# A minibinder for a Prochlorococcus DUF1330 protein

The surface that the binder covers on its target, the DUF1330 domain-containing protein from Prochlorococcus, takes in a helical face, neighboring strands and a long loop. The binder has 64 residues, arranged as two helices joined by a loop.

Target sequence: MSTKGYWLKQAKIESTAQFIEYVKTVVPWLRSVGGTIIAKDVNQNSDLNEWDGGQLGVIVEFESKAAAQQAFNSSEFQEYIKYSGIENQLSLSIIG

Starting binder: SLSLKVRRRLKKLRKEHLEEITDVVFFDEEFYDNPDKMLEEVERLKADFERKIEELEEEDEEEN

Computed backbone of the complex, before any changes:
Amino acid sequence: MSTKGYWLKQAKIESTAQFIEYVKTVVPWLRSVGGTIIAKDVNQNSDLNEWDGGQLGVIVEFESKAAAQQAFNSSEFQEYIKYSGIENQLSLSIIG
Amino acid sequence: SLSLKVRRRLKKLRKEHLEEITDVVFFDEEFYDNPDKMLEEVERLKADFERKIEELEEEDEEEN
């Protein structure tokens, strides 16, 4: 019996335009590797908010922890992190 | 050099926009099998957002 795997992801969004480009690329890819986004939270917790983006929390569900790790370690995702401004302050935990 | 009042309104509009985009992209099952339709809706929301920002900046210029 396998249990589900999860990404617990928190990211600071520095630019709405960069966020939109990231979403247009990453979400279809996530679905192609078996990831299902099951929760989100868009929040601006800081009272310092001169910043024009937000804080995004996301939970992504996978068939197993191994699948979640494989997606995280894939060249596709690692390239997205590297070249996307939205992921510069990424915190991601893999649970399962 | 936008006023504090306008910066607060911009912040609210950006939050609302991010919520709209994430609702469409993350949870609308219609788009699971049709990424082109998802992209069209995202572009529509982006255009609407950009129009709202432009209008807000014009209001600020008129008052200053």

All structures and outcomes here are computed predictions, untested by experiment. Each trial edits the baseline, meaning the best binder so far, and its edits are carried forward only if they improve on it.

Trial 1. The edits are histidine 17 to aspartate in the binder's first helix and tyrosine 32 to phenylalanine in its loop. The starting design has no reliable placement on the target, so its residues have no assignable contacts. When the pair is modeled, the complex is destabilized. The variant's placement is also uncertain, leaving the loss unexplained.

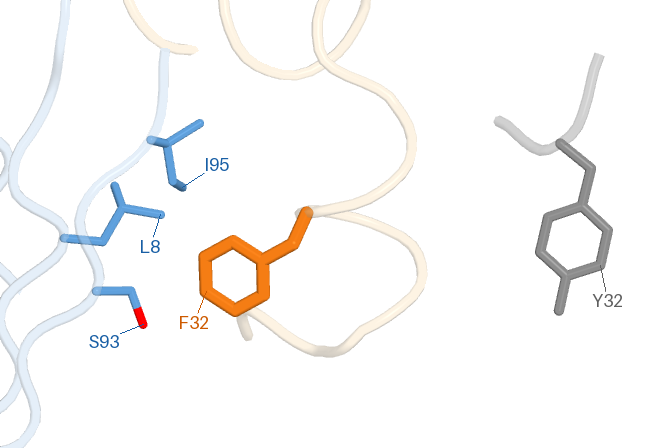
Tyrosine 32 to phenylalanine with target Leu8, Ser93 and Ile95; the old side chain is gray, the new one orange and target residues blue. Dashes in these pictures mark polar contacts in a single prediction; only those that persist from model to model count as bonds in the text.

Trial 2. Phenylalanine 26 to methionine, in the first helix, is assessed with tyrosine 32 to alanine. The predicted verdict is a loss. Two aromatic rings are removed, but there is no dependable interface on which to judge either.

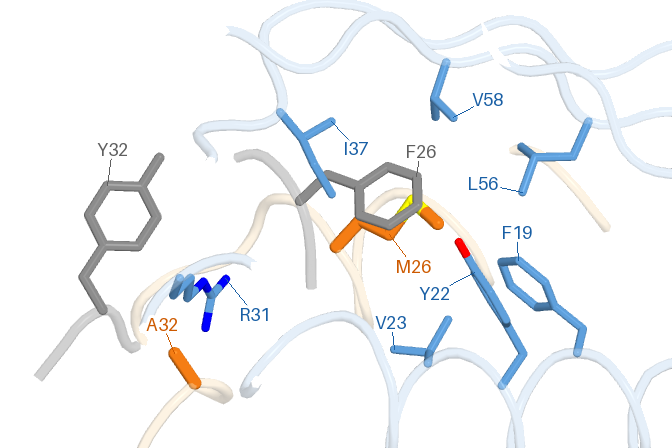
Phenylalanine 26 to methionine and tyrosine 32 to alanine, with target Phe19, Val23, Arg31 and Ile37.

Trial 3. Incorporating arginine 14 to proline in the first helix and leucine 39 to lysine in the second is expected to reduce affinity. No clear binding mode emerges. Proline lacks a backbone amide hydrogen and may disturb the helix.

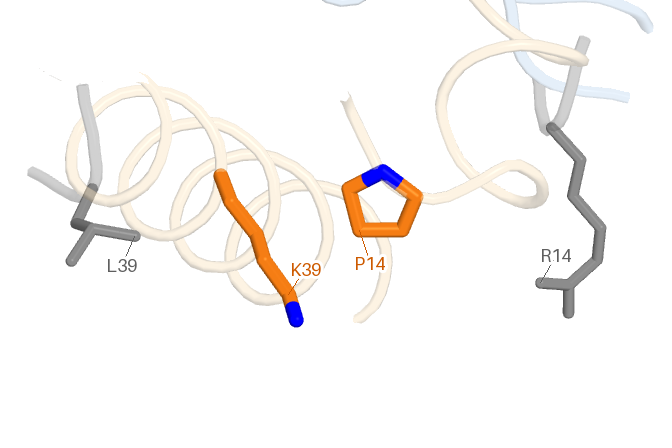
Arginine 14 to proline and leucine 39 to lysine, with no target residue close enough to draw.

Trial 4. Following lysine 11 to isoleucine and arginine 14 to leucine, the modeled complex is less stable. Hydrocarbon replaces two positive charges on the first helix without settling the binder on a site.

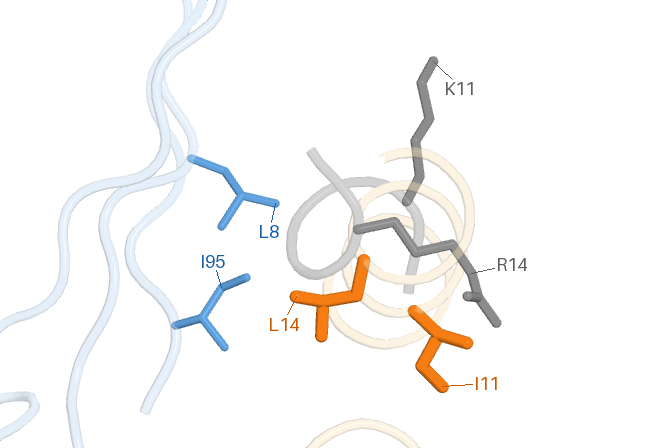
Lysine 11 to isoleucine and arginine 14 to leucine, with target Leu8 and Ile95.

Trial 5. Aspartate 23 to glutamine in the first helix, tyrosine 32 to tryptophan in the loop and glutamate 43 to alanine in the second helix give a binder predicted to be poorer than the baseline. Two acids go and a ring grows, but the contacts remain too uncertain to suggest a cause.

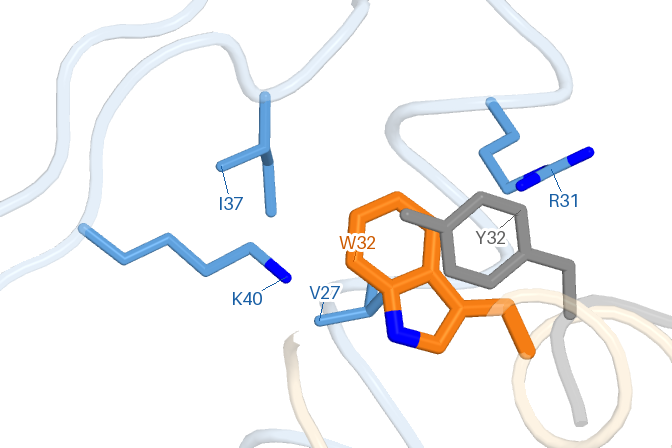
Tyrosine 32 to tryptophan, with target Val27, Arg31, Ile37 and Lys40.

Trial 6. When lysine 11 to leucine and phenylalanine 27 to histidine are modeled, the complex is destabilized. One first-helix position becomes more hydrophobic and the other more polar, with the docking still unresolved.

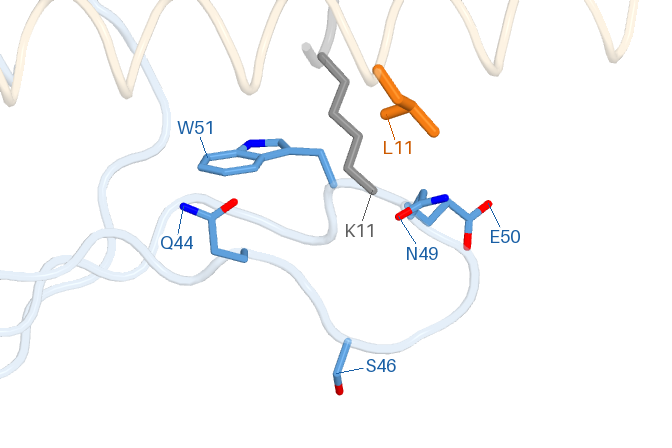
Lysine 11 to leucine, with target Gln44, Ser46 and Trp51.

Trial 7. Phenylalanine 27 to tyrosine is assessed with lysine 46 to isoleucine, in the second helix. The computed verdict is a loss. Without trustworthy contacts, neither the added hydroxyl nor the removed charge can be blamed.

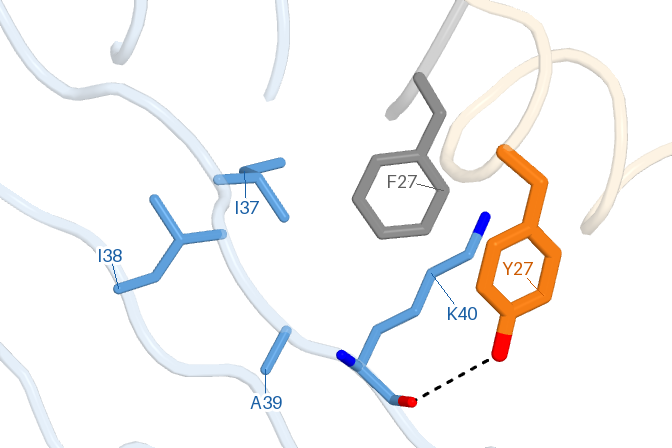
Phenylalanine 27 to tyrosine, with target Ile37, Ile38, Ala39 and Lys40.

Trial 8. Incorporating lysine 11 to alanine and leucine 18 to methionine, both in the first helix, is expected to leave affinity about the same. One side chain shortens and the other becomes more flexible, but no definite interface appears, and neither edit is kept.

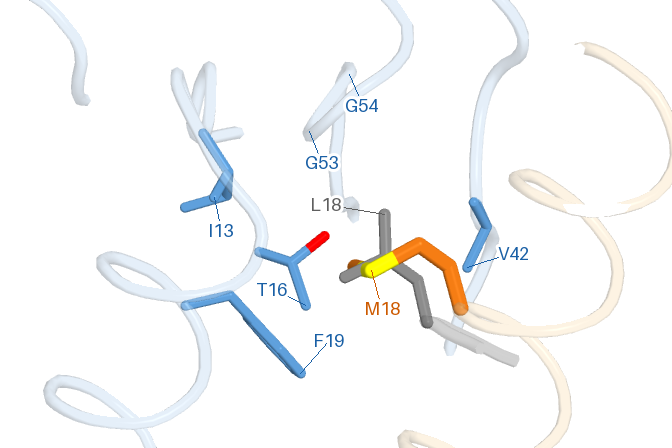
Leucine 18 to methionine, with target Ile13, Thr16, Phe19 and Val42.

Trial 9. Following phenylalanine 26 to methionine and, in the second helix, valine 42 to glutamate, the modeled complex is about equally stable. A tie between two uncertainly placed designs says little about what either position tolerates.

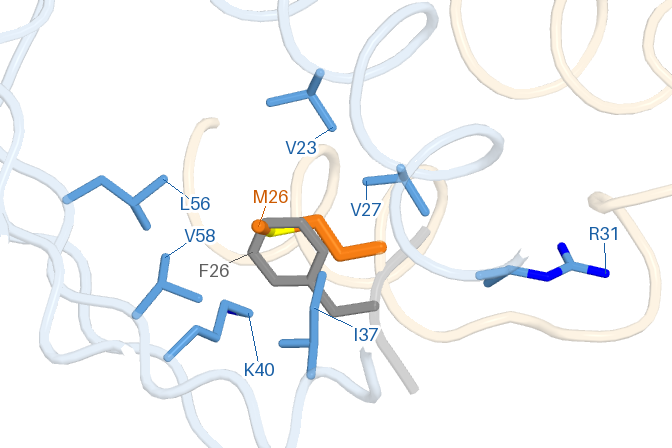
Phenylalanine 26 to methionine, with target Val23, Val27, Ile37 and Lys40.

Trial 10. Arginine 14 to histidine and aspartate 23 to tryptophan give a binder predicted to be poorer than the baseline. Rings replace two charged groups on the first helix, and no reliable contacts account for the result.

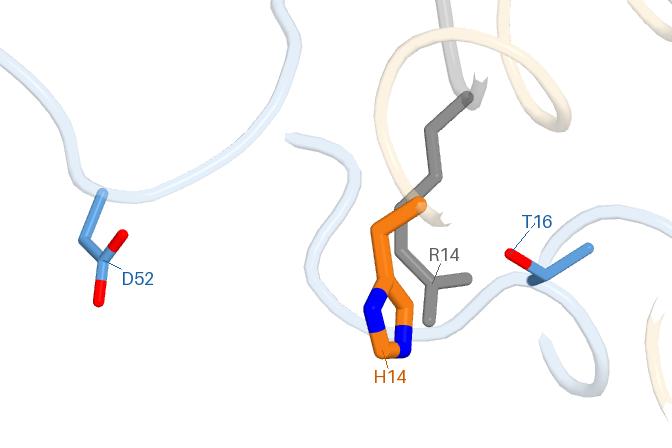
Arginine 14 to histidine, with target Thr16 and Asp52.

Trial 11. When arginine 7 to asparagine and glutamate 43 to alanine are modeled, the complex is essentially unaffected. Each helix loses a charge, the binder's position stays unsettled, and the baseline stands.

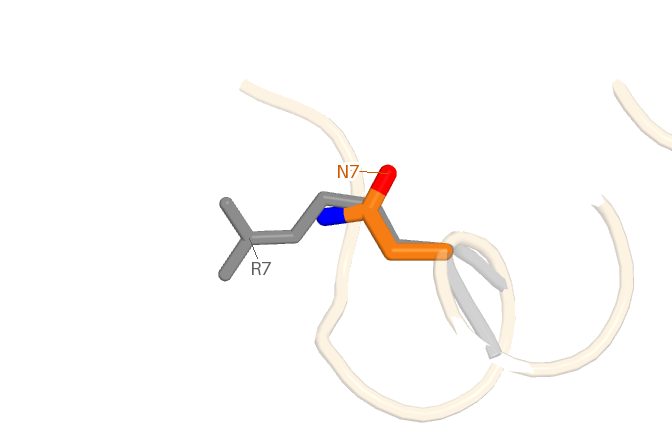
Arginine 7 to asparagine, with no target residue near enough to show.

Trial 12. Phenylalanine 26 to tyrosine is assessed with phenylalanine 31 to glutamate, in the loop. The predicted verdict is a loss. Both add polarity around the end of the first helix, though the placement is too doubtful to show why that might matter.

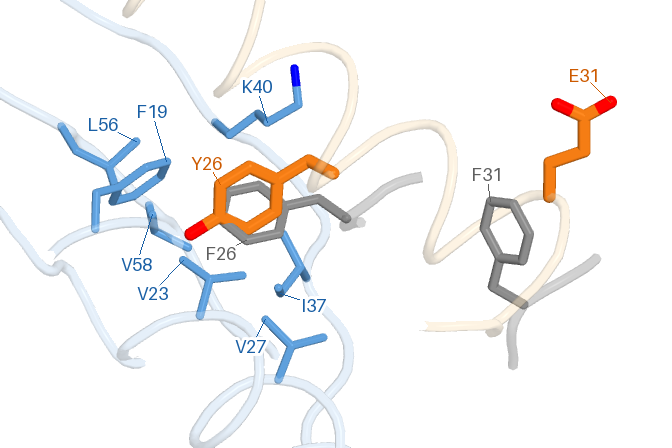
Phenylalanine 26 to tyrosine and phenylalanine 31 to glutamate, with target Phe19, Val23, Val27 and Ile37.

Trial 13. The edits are lysine 15 to leucine in the first helix and glutamate 50 to glutamine in the second; neither old residue has an assignable partner. Incorporating them is expected to boost affinity greatly. The binder now takes a well-defined position, with its Leu15 resting against target Val42, Asn43 and Gln44, while its Gln50 makes no consistent target contact. Leucine is easier to bury than lysine, which may help seat the helix, although the trial does not separate the edits. Both enter the baseline.

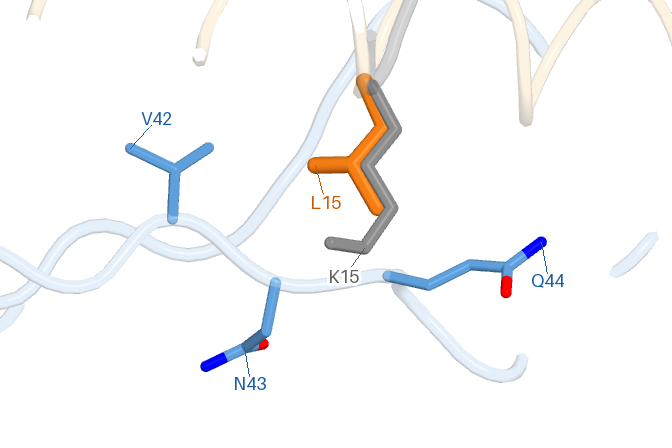
Lysine 15 to leucine, with target Val42, Asn43 and Gln44.

Trial 14. The second helix receives leucine 39 to arginine and phenylalanine 49 to tyrosine. The leucine lies against target Lys24, and the phenylalanine has no lasting target contact. Following the edits, the modeled complex is more stable, and both are kept. Binder Arg39 retains the packing and adds a hydrogen bond to the backbone of target Lys24, while binder Tyr49 remains unengaged. Elsewhere, binder Arg14 gains hydrogen bonds to target Thr16 and the backbones of Ile13 and Gly53, and binder Leu15 and Leu18 lose touch with target Asn43 and Thr16, respectively. The added hydrogen bonding plausibly outweighs the lost packing.

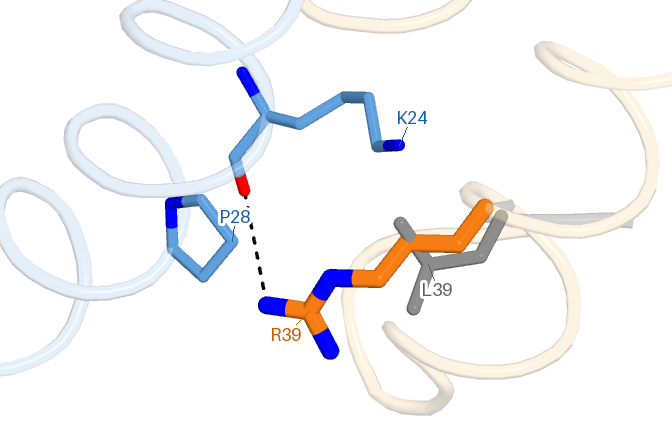
Leucine 39 to arginine, with target Lys24 and Pro28.

Trial 15. The first helix receives lysine 12 to alanine, arginine 14 to threonine and glutamate 19 to glutamine. The lysine has no regular target partner, the arginine bonds to target Ile13, Thr16 and Gly53, and the glutamate touches target Val42 and forms a salt bridge with Lys40, close to Asp41. The edited binder is predicted to be better than the baseline, and replaces it. Its Gln19 hydrogen-bonds to target Lys40 and the Val42 backbone, while its Ala12 and Thr14 only graze the surface. Binder Leu4, Leu10 and Leu15 gain packing with target Leu48, Trp51 and Asn43, respectively. A neutral amide probably relieves repulsion from target Asp41, and smaller side chains may let the helix settle, but no edit can be credited alone.

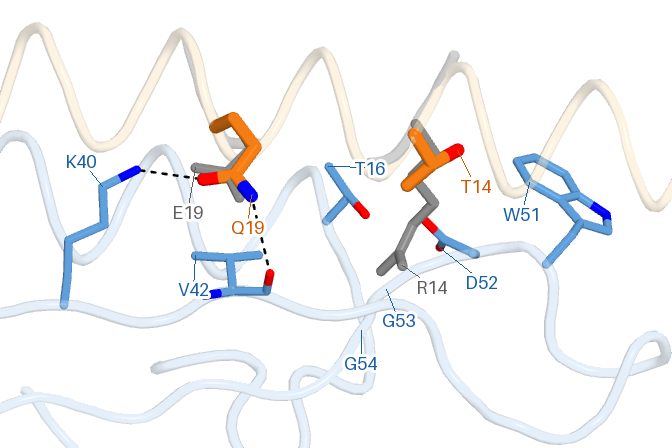
Arginine 14 to threonine and glutamate 19 to glutamine, with target Thr16, Lys40, Val42 and Gly53.

Trial 16. The edits are aspartate 23 to alanine, valine 25 to serine and valine 42 to methionine. The aspartate forms a salt bridge with target Lys40. Binder Val25 meets target Val23 and Val27 and bonds through its backbone to Arg31, while binder Val42 touches target Lys24. When the edits are modeled, the complex is severely destabilized, and the binder no longer has a reliable placement. Losing an ion pair together with nonpolar packing is a likely cause, though the longer methionine may contribute.

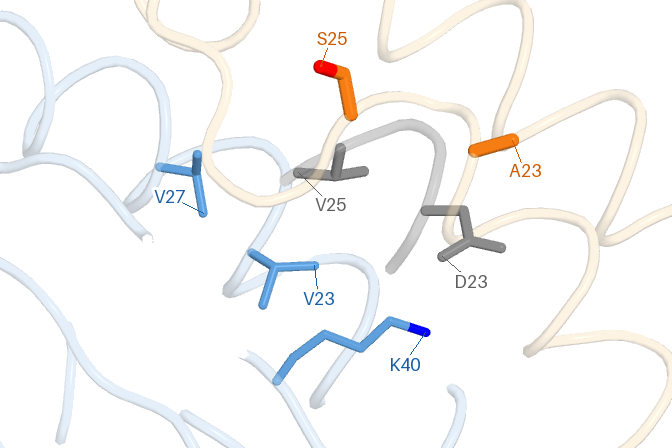
Aspartate 23 to alanine and valine 25 to serine, with target Val23, Val27 and Lys40.

Trial 17. Lysine 11 to serine is assessed with glutamate 43 to aspartate. The lysine lies along target Gln44, Leu48 and Trp51 and hydrogen-bonds to the backbones of Asn45 and Asp47; the glutamate pairs with target Lys24, near Glu21. The computed verdict is a loss. Binder Asp43 keeps the salt bridge, but binder Ser11 offers only a hydrogen bond to target Gln44, and packing shifts along the first helix. Serine seems too short to span the target's loop. Alanine here accompanies a tie in trial 8, but with another partner edit and no defined interface to lose.

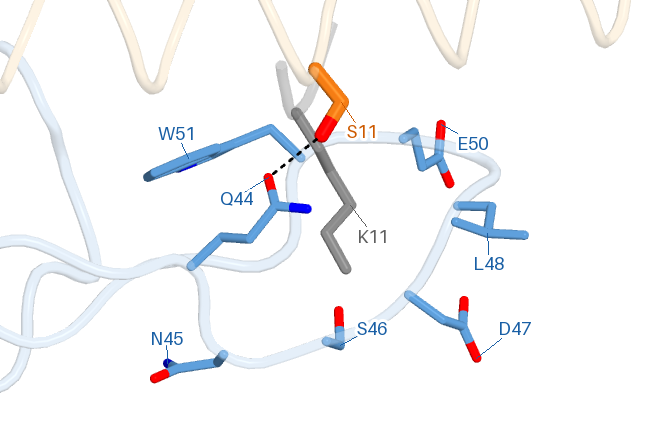
Lysine 11 to serine, with target Gln44, Asn45, Asp47, Leu48 and Trp51.

Trial 18. The edits are valine 25 to alanine and tyrosine 32 to alanine. The valine's side chain covers target Val23 and Val27, and the tyrosine leans on target Arg31. Incorporating the pair is expected to reduce affinity. Binder Ala25 keeps only the backbone hydrogen bond to target Arg31, which binder Ala32 scarcely reaches, and binder Phe26 trades target Val23 for Leu56. Methyl groups probably cover this helical face too thinly.

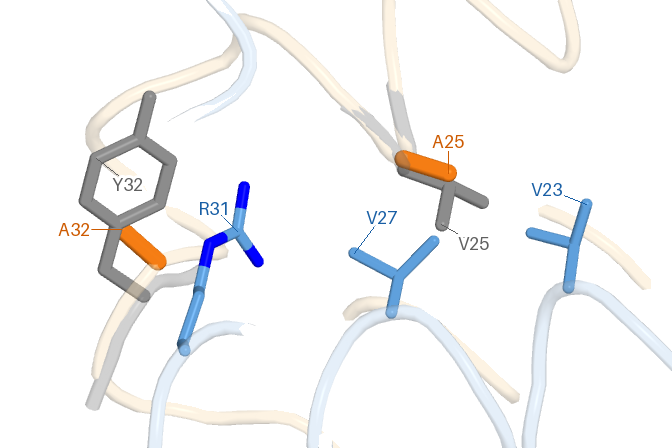
Valine 25 to alanine and tyrosine 32 to alanine, with target Val23, Val27 and Arg31.

Trial 19. The edits are leucine 10 to tyrosine and aspartate 23 to lysine. The leucine sits against target Trp51, and the aspartate pairs with target Lys40. Following the edits, the modeled complex is far less stable, and its contacts can no longer be assigned. The charge reversal probably turns attraction into repulsion, and the bulkier tyrosine may also crowd the target's loop.

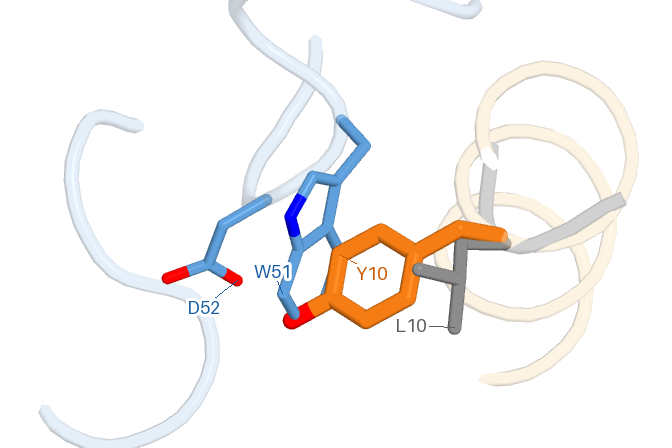
Leucine 10 to tyrosine, with target Trp51 and Asp52.

The best design is that of trial 15, predicted to bind far better than the start. It differs by Ala12, Thr14, Leu15, Gln19, Arg39, Tyr49 and Gln50.

Final binder: SLSLKVRRRLKALTLEHLQEITDVVFFDEEFYDNPDKMREEVERLKADYQRKIEELEEEDEEEN

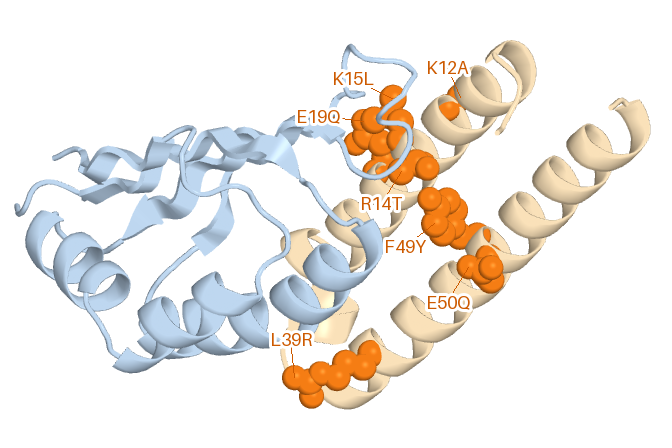
The final complex, with the target pale blue, the binder pale orange and side chains that differ from the start as orange spheres.

The predictions favor a first helix with substantial nonpolar side chains along its length. Binder Leu4 and Leu10 meet target Leu48 and Trp51, binder Leu15 and Leu18 share target Val42, and binder Val25, Phe26 and Phe27 cover target Val23, Val27 and the strand from Ile37 to Lys40. Among these, the favored polar groups are a long donor at binder position 11 for the target's loop backbone, and a neutral amide at 19, a hydroxyl at 22 and an acid at 23 around target Lys40. Binder Tyr32 covers target Arg31, while the second helix surrounds target Lys24 with its Met38, Arg39, Val42 and Glu43 and pairs its Lys46 with target Glu21.

The predictions disfavor replacing binder Asp23 or Tyr32, shrinking its Val25 or its engaged Lys11, and putting proline in the first helix. They also lean against lysine at binder position 15 and an acid beside target Asp41. Because every trial combines edits, each of these preferences is an inference.